The target is a death-on-curing family toxin from a type II toxin-antitoxin system of Gammaproteobacteria. The site is a mostly helical surface with an adjoining loop, mixing aromatic, aliphatic and charged side chains.

Target sequence: MDELSVYYFDVSHAISLHDWIIQETGGLPGIYPDGKGKLESMLEHIKNDVYYPTFEEKLVHLIYSINKLHIFLDGNKRSSLVLANYLLELNGYDYCIKSFLLKWKISLFGLPKVK

Starting antibody Fv: VH: QVQLQQSGADLVRPGASVKLSCTASGFTYGPPIFHWVKQRPEQGLEWIGRIIPPNGRTKYAPKFQDKATLTADTSSNTAYLQLSSLTSEDTAVYYCGRDWWISSWGQGTTLTVSS VL: DIVMTQSQKLMSTSVGDRVSITCKASQIEEVDVAWYQQKPGQSPKPLIYLDSQRHTGVPDRFTGSGSGTDFTLTINNVQSDDLADYFCLQTFKSPYTFGAGTKLELK

Here is the predicted structure of the unmutated complex.
């Protein structure tokens, strides 16, 4: 069914949402010089259904990759959660940012650091 | 700061349709989500729905499911509210707003449906 | 749908007073609340988001508090410019729902 297709945001929206959460919560705005390319590559990579066959796997990898790759100058953890929430909403999930942050806060702190 | 400019006041006949617009300009941080809100003096504020312009995904309050159609044009940063089969109950001020918490509001568009 | 109840429709106060405007959600599960100020002929002005976070430019005499289902907007040292209608909005799930409003007026 065509409803199983995932709609993805582009890199410009990702950067805009990072800058927004920094404005709202404090810290340094901006992205490292190579961060845009890394983010773009990661966003293309999660589209691969062979490696990420479920929406949840794509979502978890999005969160991990932003933190692992240190895309932004500041606020990578906050940005990963905001971007995950945006991906959820683009794909029909109605999820409150507050409840999402509380749920994923425990999960994110428990995630292993990987290369 | 984002600024939302709405289309001008409109006077229309019952049974017609109307399309209201809301253009975002300035420094557009935050989730690219447009909301529409109806205000009548005795009915208060009513959320109509929201649209996510990159893919056009919408949600509507049940009351407006068969009355309102939300569309958007990402290239012009413009959201549209189309109201069909107008009646006197549709006479109101209509606001657009942006982001998860409706942190920016347009100036409002007065719609008058007159027999 | 989540109903947001502002139990006071009208509140009378004096300049310099502290006023508390309440808003209660109809569901057991917690919600997220935003607060708005509106004056006649104007669009709503955002004051508070996520229960307690002040928008940029909002004076610190406006505070949002509460959690779960019971929320309060407190205005300390009320100014004549604060005379307006105040609305809560739950931003937790669709459909977003507004309280009916509380009008603040001088005695």
């Amino acid at each position: 069914m065509d409803e199983l297709s995932v709609y993805y945001f582009d890199v410009s929206h990702a950067i805009s949402l990072h800058d927004w959460i920094i404005q709202e919560t404090g810290g340094l705005p901006g992205i490292y010089p190579d961060g845009k390319g890394k983010l773009e590559s990661m966003l293309e990579h999660i589209k691969n259904d062979v490696y990420y066959p479920t929406f949840e796997e794509k979502l978890v990898h999005l969160i991990y990759s932003i933190n692992k790759l240190h895309i932004f100058l500041d606020g990578n953890k906050r940005s990963s959660l905001v971007l995950a929430n945006y991906l959820l909403e683009l794909n029909g999930y109605d999820y409150c940012i507050k409840s999402f942050l509380l749920k994923w806060k425990i999960s994110l702190f428990g995630l292993p650091k990987v290369k | 700061q984002v600024q939302l400019q709405q289309s001008g006041a409109d006077l229309v006949r019952p049974g017609a349709s109307v399309k209201l617009s809301c253009t975002a300009s300035g420094f557009t941080y935050g989730p690219p989500i447009f909301h529409w809100v109806k205000q009548r003096p005795e009915q208060g504020l009513e959320w109509i729905g929201r649209i996510i312009p990159p893919n056009g995904r919408t949600k509507y309050a049940p009351k407006f499911q068969d009355k309102a159609t939300l569309t958007a044009d990402t290239s012009s940063n413009t959201a549209y509210l189309q109201l069909s089969s107008l009646t006197s109950e549709d006479t109101a001020v209509y606001y657009c707003g942006r982001d998860w918490w409706i942190s920016s509001w347009g100036q409002g568009t007065t719609l008058t449906v007159s027999s | 749908d989540i109903v947001m109840t502002q139990s006071q429709k009208l509140m009378s106060t004096s300049v310099g007073d502290r006023v508390s405007i309440t808003c209660k959600a109809s569901q057991i599960e917690e919600v997220d609340v935003a607060w708005y100020q509106q004056k006649p002929g104007q669009s709503p002005k955002p004051l508070i988001y996520l229960d307690s976070q002040r928008h940029t430019g909002v004076p610190d005499r406006f505070t949002g508090s509460g959690s779960g289902t019971d929320f309060t907007l407190t205005i300390n040292n009320v100014q004549s410019d604060d005379l307006a209608d105040y609305f809560c909005l739950q931003t937790f799930k669709s459909p977003y729902t507004f309280g009916a409003g509380t009008k603040l007026e001088l005695k």

Structures and effects on binding all come from a prediction model, so they are presumably sensible estimates, but none has been measured. Binder residues are marked HC (heavy chain) or LC (light chain), and unmarked residues belong to the target. Numbering is sequential along each chain. Each variant is compared with the parent sequence, the best design up to that point.

## Variant 1: CDR-L1 and CDR-L3

LC Asp32→Glu + LC Phe92→Tyr alters an aspartate that forms a salt bridge with Lys98 and a ring that rests against Cys96. The pair is predicted to strengthen binding and is kept. LC Glu32 reaches both Cys96 and Lys98, hydrogen-bonding to the latter's backbone, while LC Tyr92 stays on Cys96 and LC Leu50 meets Ile97. Glutamate's longer reach may help, but either replacement could be responsible.

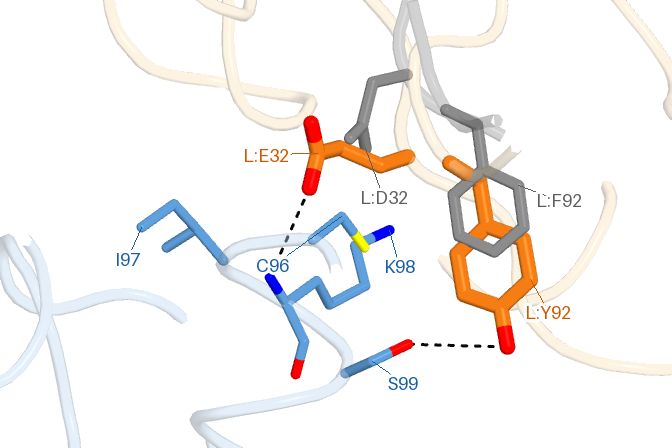
LC Asp32→Glu + LC Phe92→Tyr, with old side chains gray, new ones orange, and target Cys96, Ile97, Lys98 and Ser99 blue. Here and below, any dashes link polar atoms that lie close in one sampled model; the text follows the consensus of the predictions, so the two can differ.

## Variant 2: CDR-H2

HC Pro53→Leu replaces a residue with no consistent target contact. It is predicted to strengthen binding and joins the parent sequence. The leucine's backbone hydrogen-bonds to Tyr86, which HC Ile52 now also touches, although HC Pro54 loses its backbone hydrogen bond to Tyr7. Removing proline frees an amide and relaxes the backbone, which probably matters more than the new side chain.

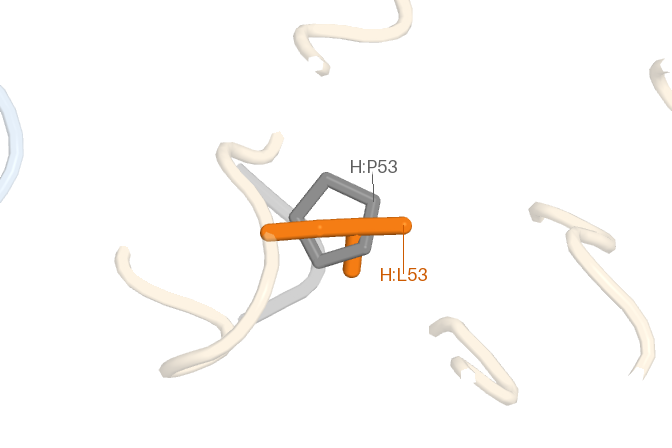
HC Pro53→Leu, with no target residue near enough to show.

## Variant 3: CDR-H3 and CDR-L1

In HC Asp99→Ser + LC Glu32→Asp, the outgoing aspartate has no stable target partner, while the glutamate touches Cys96 and Lys98. Predicted binding is essentially unchanged, and the parent sequence stays. HC Ser99 only grazes Trp20, and LC Asp32 only grazes Lys98. A new contact between HC Lys59 and Gly92 may offset the loss.

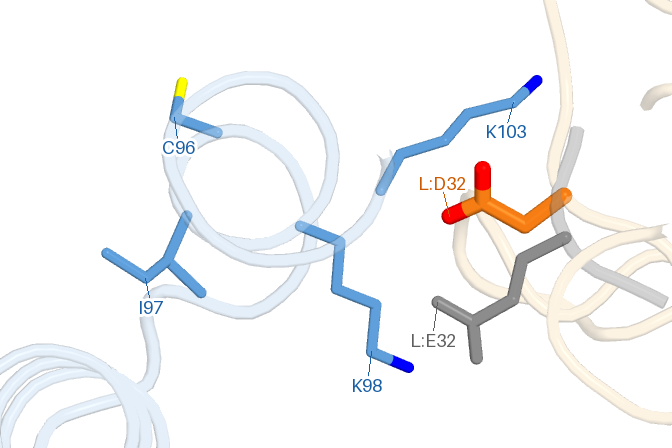
LC Glu32→Asp beside Cys96, Ile97, Lys98 and Lys103.

## Variant 4: CDR-H1

HC Pro31→Lys changes a proline lying against Leu17 and Trp20. This is predicted to weaken binding greatly and is dropped. The lysine keeps Trp20 and forms a salt bridge with Glu24, but leaves Leu17. An ion pair apparently cannot make up for proline's compact nonpolar fit or its shaping of the loop.

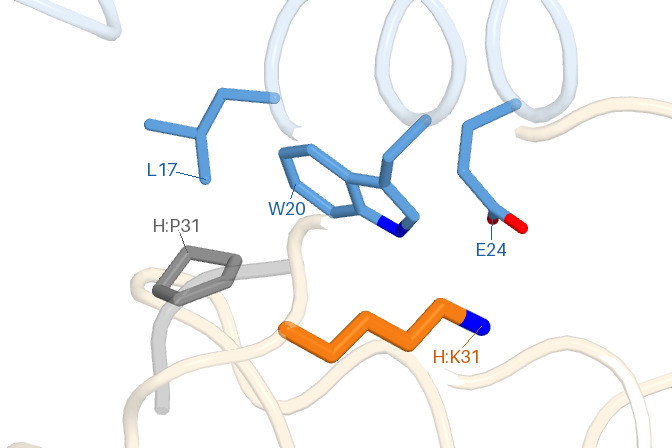
HC Pro31→Lys with Leu17, Trp20 and Glu24.

## Variant 5: CDR-H2 and CDR-H3

HC Ile52→Val + HC Trp100→Phe shrinks two hydrophobic residues. The isoleucine touches Tyr86, Glu89 and Leu90. The tryptophan spans Trp20, Val82, Asn85, Tyr86, Glu89 and Ile97, with a hydrogen bond to Glu89.

Together the replacements are predicted to strengthen binding, and both carry forward. HC Val52 retains Glu89 and Leu90, and HC Phe100 retains Val82, Asn85, Tyr86 and Glu89. HC Ile33 now touches Glu89, and HC Arg50 forms a salt bridge with it. The smaller side chains may give this acid room to meet a charged partner.

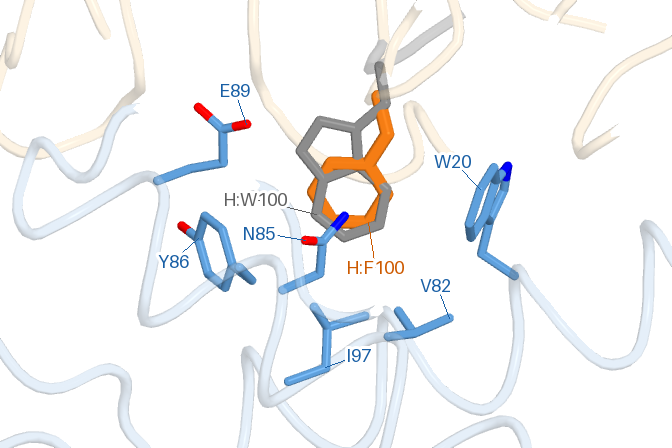
HC Trp100→Phe among Trp20, Val82, Asn85, Tyr86, Glu89 and Ile97.

## Variant 6: CDR-L1 and CDR-L3

LC Glu32→Asp + LC Ser94→Thr changes a glutamate that now only brushes Cys96 and Lys98, and a serine paired backbone to backbone with Asp94. The variant is predicted to weaken binding and is set aside. LC Asp32 gains a salt bridge to Lys98 and LC Thr94 adds a hydrogen bond to Asp94. However, LC Glu30 leaves Leu102 and LC Val31 loses its backbone bond to Lys98, suggesting a poorer fit for CDR-L1 overall.

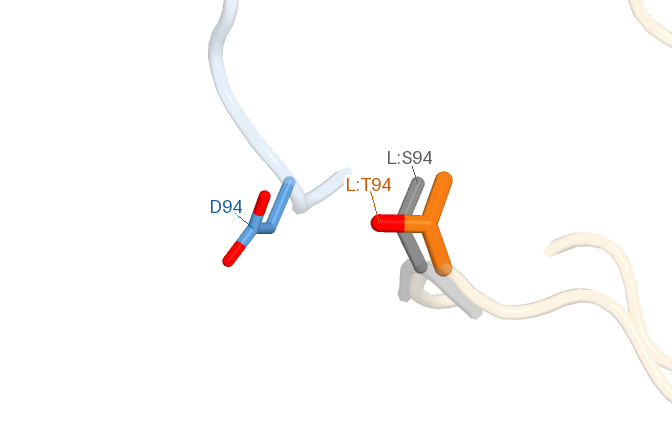
LC Ser94→Thr next to Asp94.

## Variant 7: CDR-L1 and CDR-L3

LC Glu32→Asp + LC Thr91→Leu involves two residues that skim Cys96, the glutamate also skimming Lys98. Binding is predicted to weaken, so neither is kept. LC Asp32 settles against Cys96, while the leucine gains nothing. Hydrogen bonds disappear between LC Tyr92 and Cys96 and between HC Arg50 and Tyr93, perhaps because the added bulk displaces neighbours.

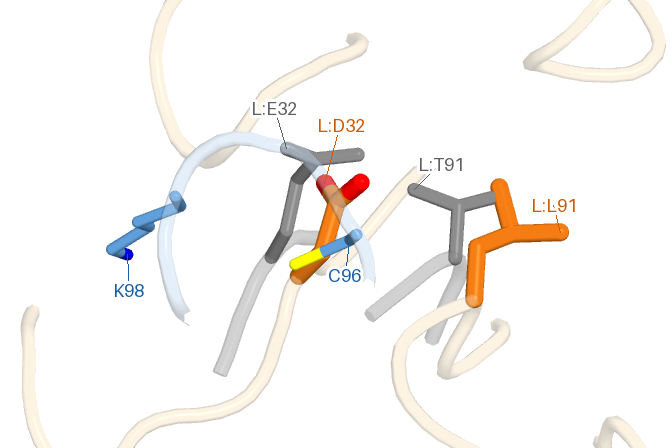
LC Glu32→Asp + LC Thr91→Leu near Cys96 and Lys98.

## Variant 8: CDR-H2

HC Pro54→Ser + HC Arg57→Trp replaces a proline on Tyr7 and an arginine that runs along Leu90, Asn91 and Gly92, hydrogen-bonding to the Leu90 backbone. The combination is predicted to weaken binding and is discarded. The serine bonds to Tyr86 but leaves Tyr7, and the tryptophan gives up Leu90. HC Leu53 and HC Arg50 also lose hydrogen bonds, so the disturbance seems to spread through the loop.

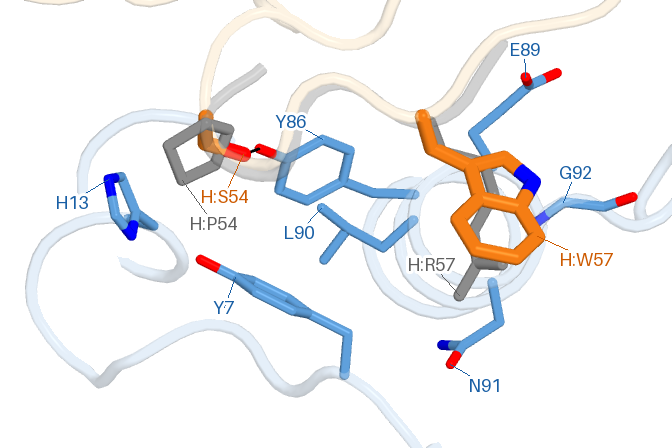
HC Pro54→Ser + HC Arg57→Trp with target residues including Tyr7, Tyr86, Leu90, Asn91 and Gly92.

## Variant 9: CDR-H2 and CDR-L3

In HC Asn55→Glu + LC Ser94→Gly, the asparagine touches Tyr7 and bonds to the Leu90 backbone, while the serine lies against Asp94. These replacements are predicted to weaken binding, and the parent sequence stands. The glutamate keeps Tyr7 but loses the bond, as expected of a carboxylate with no hydrogen to donate. Glycine keeps only the backbone pairing with Asp94. Either loss could matter.

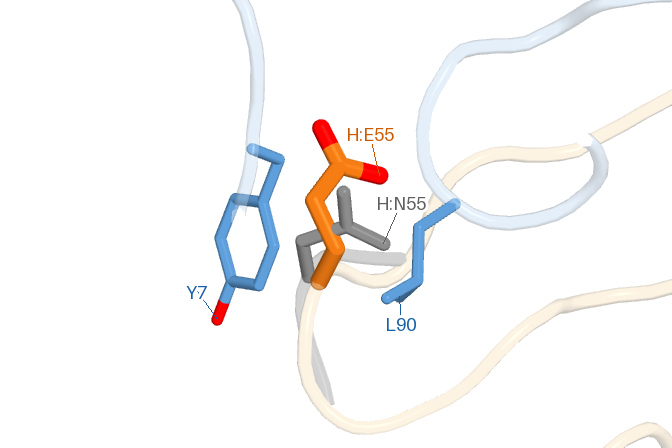
HC Asn55→Glu beside Tyr7 and Leu90.

## Variant 10: CDR-L3

LC Lys93→Phe + LC Ser94→Thr changes neighbours that both contact Asp94. Predicted to strengthen binding, this variant becomes the parent sequence. The phenylalanine covers Tyr95 as well as Asp94, and the threonine adds a hydrogen bond to Asp94 while preserving the backbone pairing. Broader coverage of the target loop is a plausible reason, though the two effects are not separated.

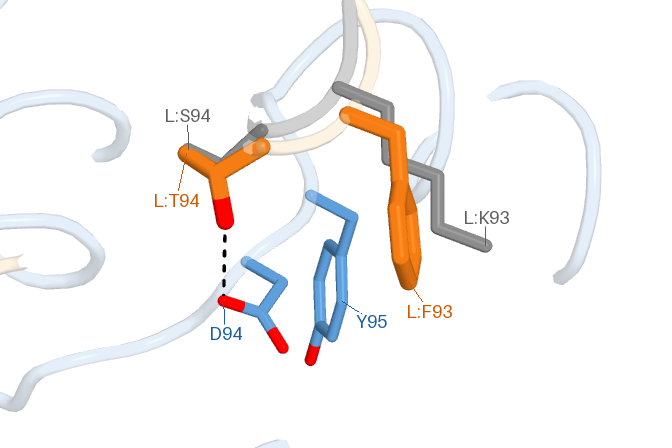
LC Lys93→Phe + LC Ser94→Thr against Asp94 and Tyr95.

## Variant 11: CDR-H3 and CDR-L1

HC Phe100→Tyr + LC Glu32→Arg alters the ring seated among Val82, Asn85, Tyr86 and Glu89, and an acid touching Lys98. The pair is predicted to weaken binding sharply and is rejected. The tyrosine adds hydrogen bonds to the target backbone, but HC Arg50 loses its packing against Glu89 and its bond to Tyr93. LC Arg32 puts positive charge beside Lys98. Repulsion, the cost of burying a hydroxyl, or both may be responsible.

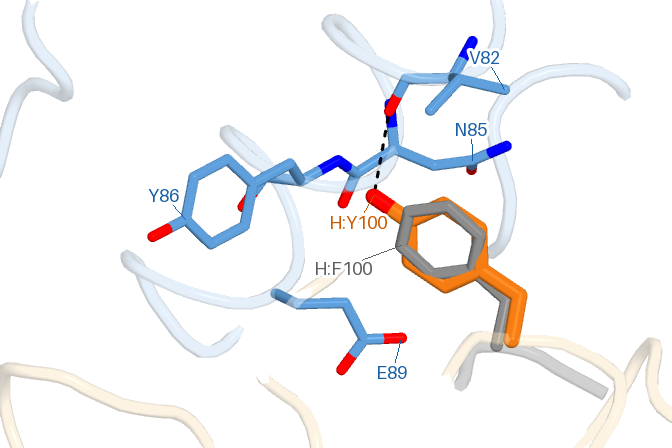
HC Phe100→Tyr amid Val82, Asn85, Tyr86 and Glu89.

## Variant 12: CDR-H2 and CDR-H3

HC Arg57→His + HC Asp99→Tyr replaces the arginine bonded to the Leu90 backbone and an aspartate that now rests on Trp20. Binding is predicted to weaken, and the parent sequence is retained. Histidine still touches Leu90, Asn91 and Gly92 but lacks the hydrogen bond, possibly because it is too short. The tyrosine, despite its size, scarcely meets Trp20.

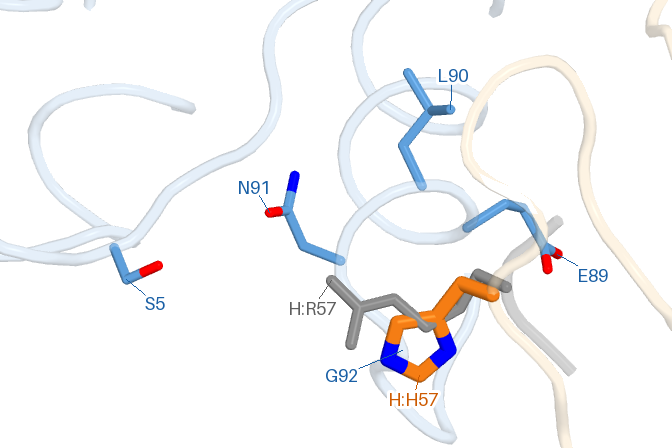
HC Arg57→His near Glu89, Leu90, Asn91 and Gly92.

## Variant 13: CDR-H1 and CDR-L3

In HC Gly30→Trp + LC Tyr92→Thr, the glycine lightly touches Leu17 and Trp20, and the tyrosine lies across Cys96, Lys98 and Ser99. This variant is predicted to weaken binding and goes no further. The tryptophan contacts Trp20, but the threonine keeps only the backbone pairing with Cys96, and LC Glu30 loses its salt bridge to Lys98. Losing the tyrosine ring may outweigh the gains.

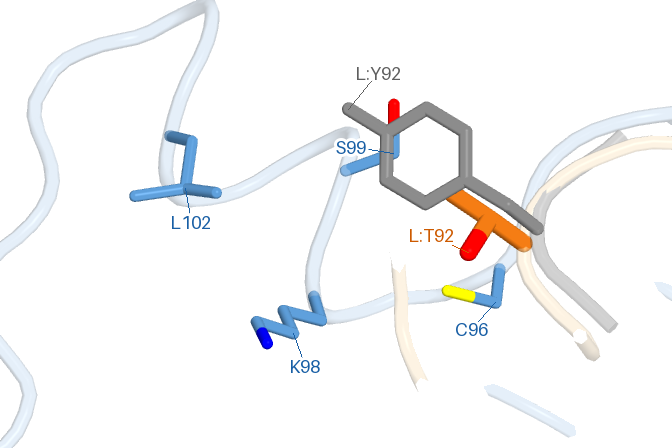
LC Tyr92→Thr with Cys96, Lys98, Ser99 and Leu102.

## Variant 14: CDR-H1 and CDR-H2

HC Thr28→His + HC Asn55→Lys changes a threonine that touches Trp20 and hydrogen-bonds to Gln23, and the asparagine bonded to Leu90. The replacements are predicted to weaken binding and are not adopted. Histidine extends to Asp19 and lysine stays on Tyr7, but both hydrogen bonds vanish. Short, well-placed polar groups seem to suit these positions better.

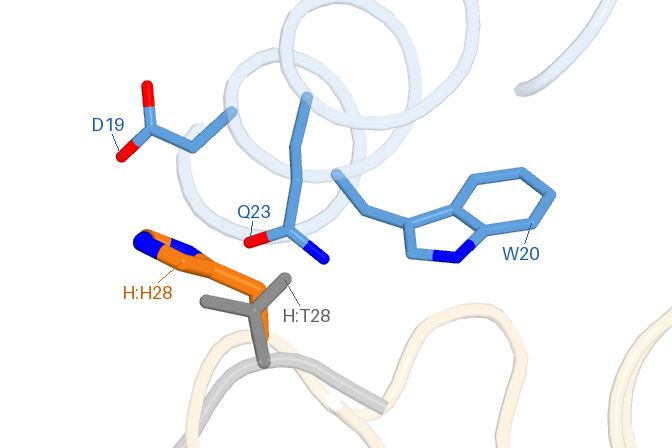
HC Thr28→His beside Asp19, Trp20 and Gln23.

## Variant 15: CDR-L1 and CDR-L3

LC Val31→Pro + LC Phe93→Lys replaces a valine whose backbone bonds to Lys98 and the ring covering Asp94 and Tyr95. The pair is predicted to weaken binding, leaving the parent sequence in place. Proline preserves the backbone bond, but the lysine misses Tyr95 and LC Glu32 slips off Lys98. This fits a role for the aromatic ring, although the proline may contribute.

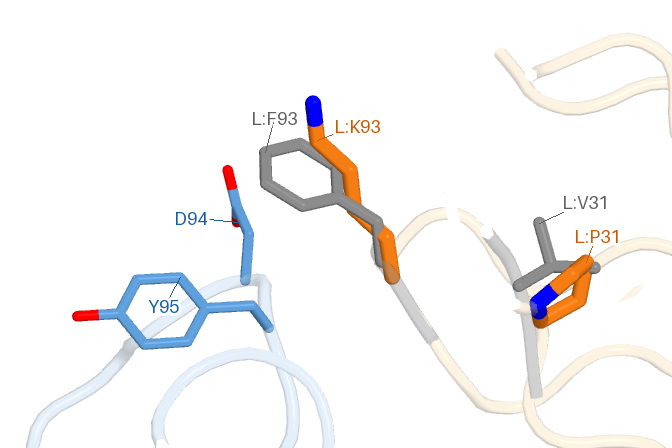
LC Val31→Pro + LC Phe93→Lys, shown with Asp94 and Tyr95.

## The resulting design

The best design is variant 10, which is predicted to bind far more strongly than the starting Fv. It carries HC Ile52→Val + HC Pro53→Leu + HC Trp100→Phe + LC Asp32→Glu + LC Phe92→Tyr + LC Lys93→Phe + LC Ser94→Thr.

Final sequence: VH: QVQLQQSGADLVRPGASVKLSCTASGFTYGPPIFHWVKQRPEQGLEWIGRIVLPNGRTKYAPKFQDKATLTADTSSNTAYLQLSSLTSEDTAVYYCGRDFWISSWGQGTTLTVSS VL: DIVMTQSQKLMSTSVGDRVSITCKASQIEEVEVAWYQQKPGQSPKPLIYLDSQRHTGVPDRFTGSGSGTDFTLTINNVQSDDLADYFCLQTYFTPYTFGAGTKLELK

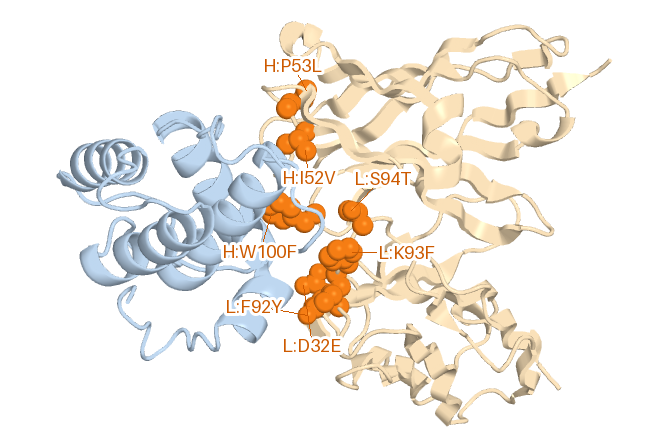
The whole final complex, with the target pale blue, the binder pale orange, and side chains that differ from the start as orange spheres.

## What this target wants

On the helices, the predictions favor snug nonpolar contacts: HC Pro31 against Leu17 and Trp20, HC Trp101 on Trp20, and HC Val52 and HC Phe100 around Tyr86 and Glu89, with HC Arg50 supplying the countercharge. They prefer leucine to proline at HC 53. They also favor hydrogen bonds from HC Asn55 and HC Arg57 to the Leu90 backbone, and from HC Thr28 to Gln23.

From Asp94 to Ser99, they favor backbone pairing through LC 92 and LC 94, aromatic rings at LC 92 and LC 93, and acidic residues at LC 30, LC 32 and LC 51 around Lys98.

They disfavor lysine at HC 31, positive charge beside Lys98, extra bulk at LC 91 or HC 100, and replacements that gain a local contact while unsettling neighbouring ones. Only the preferences at HC 31 and HC 53 rest on single replacements; the others are inferred from paired replacements or from the modelled interface.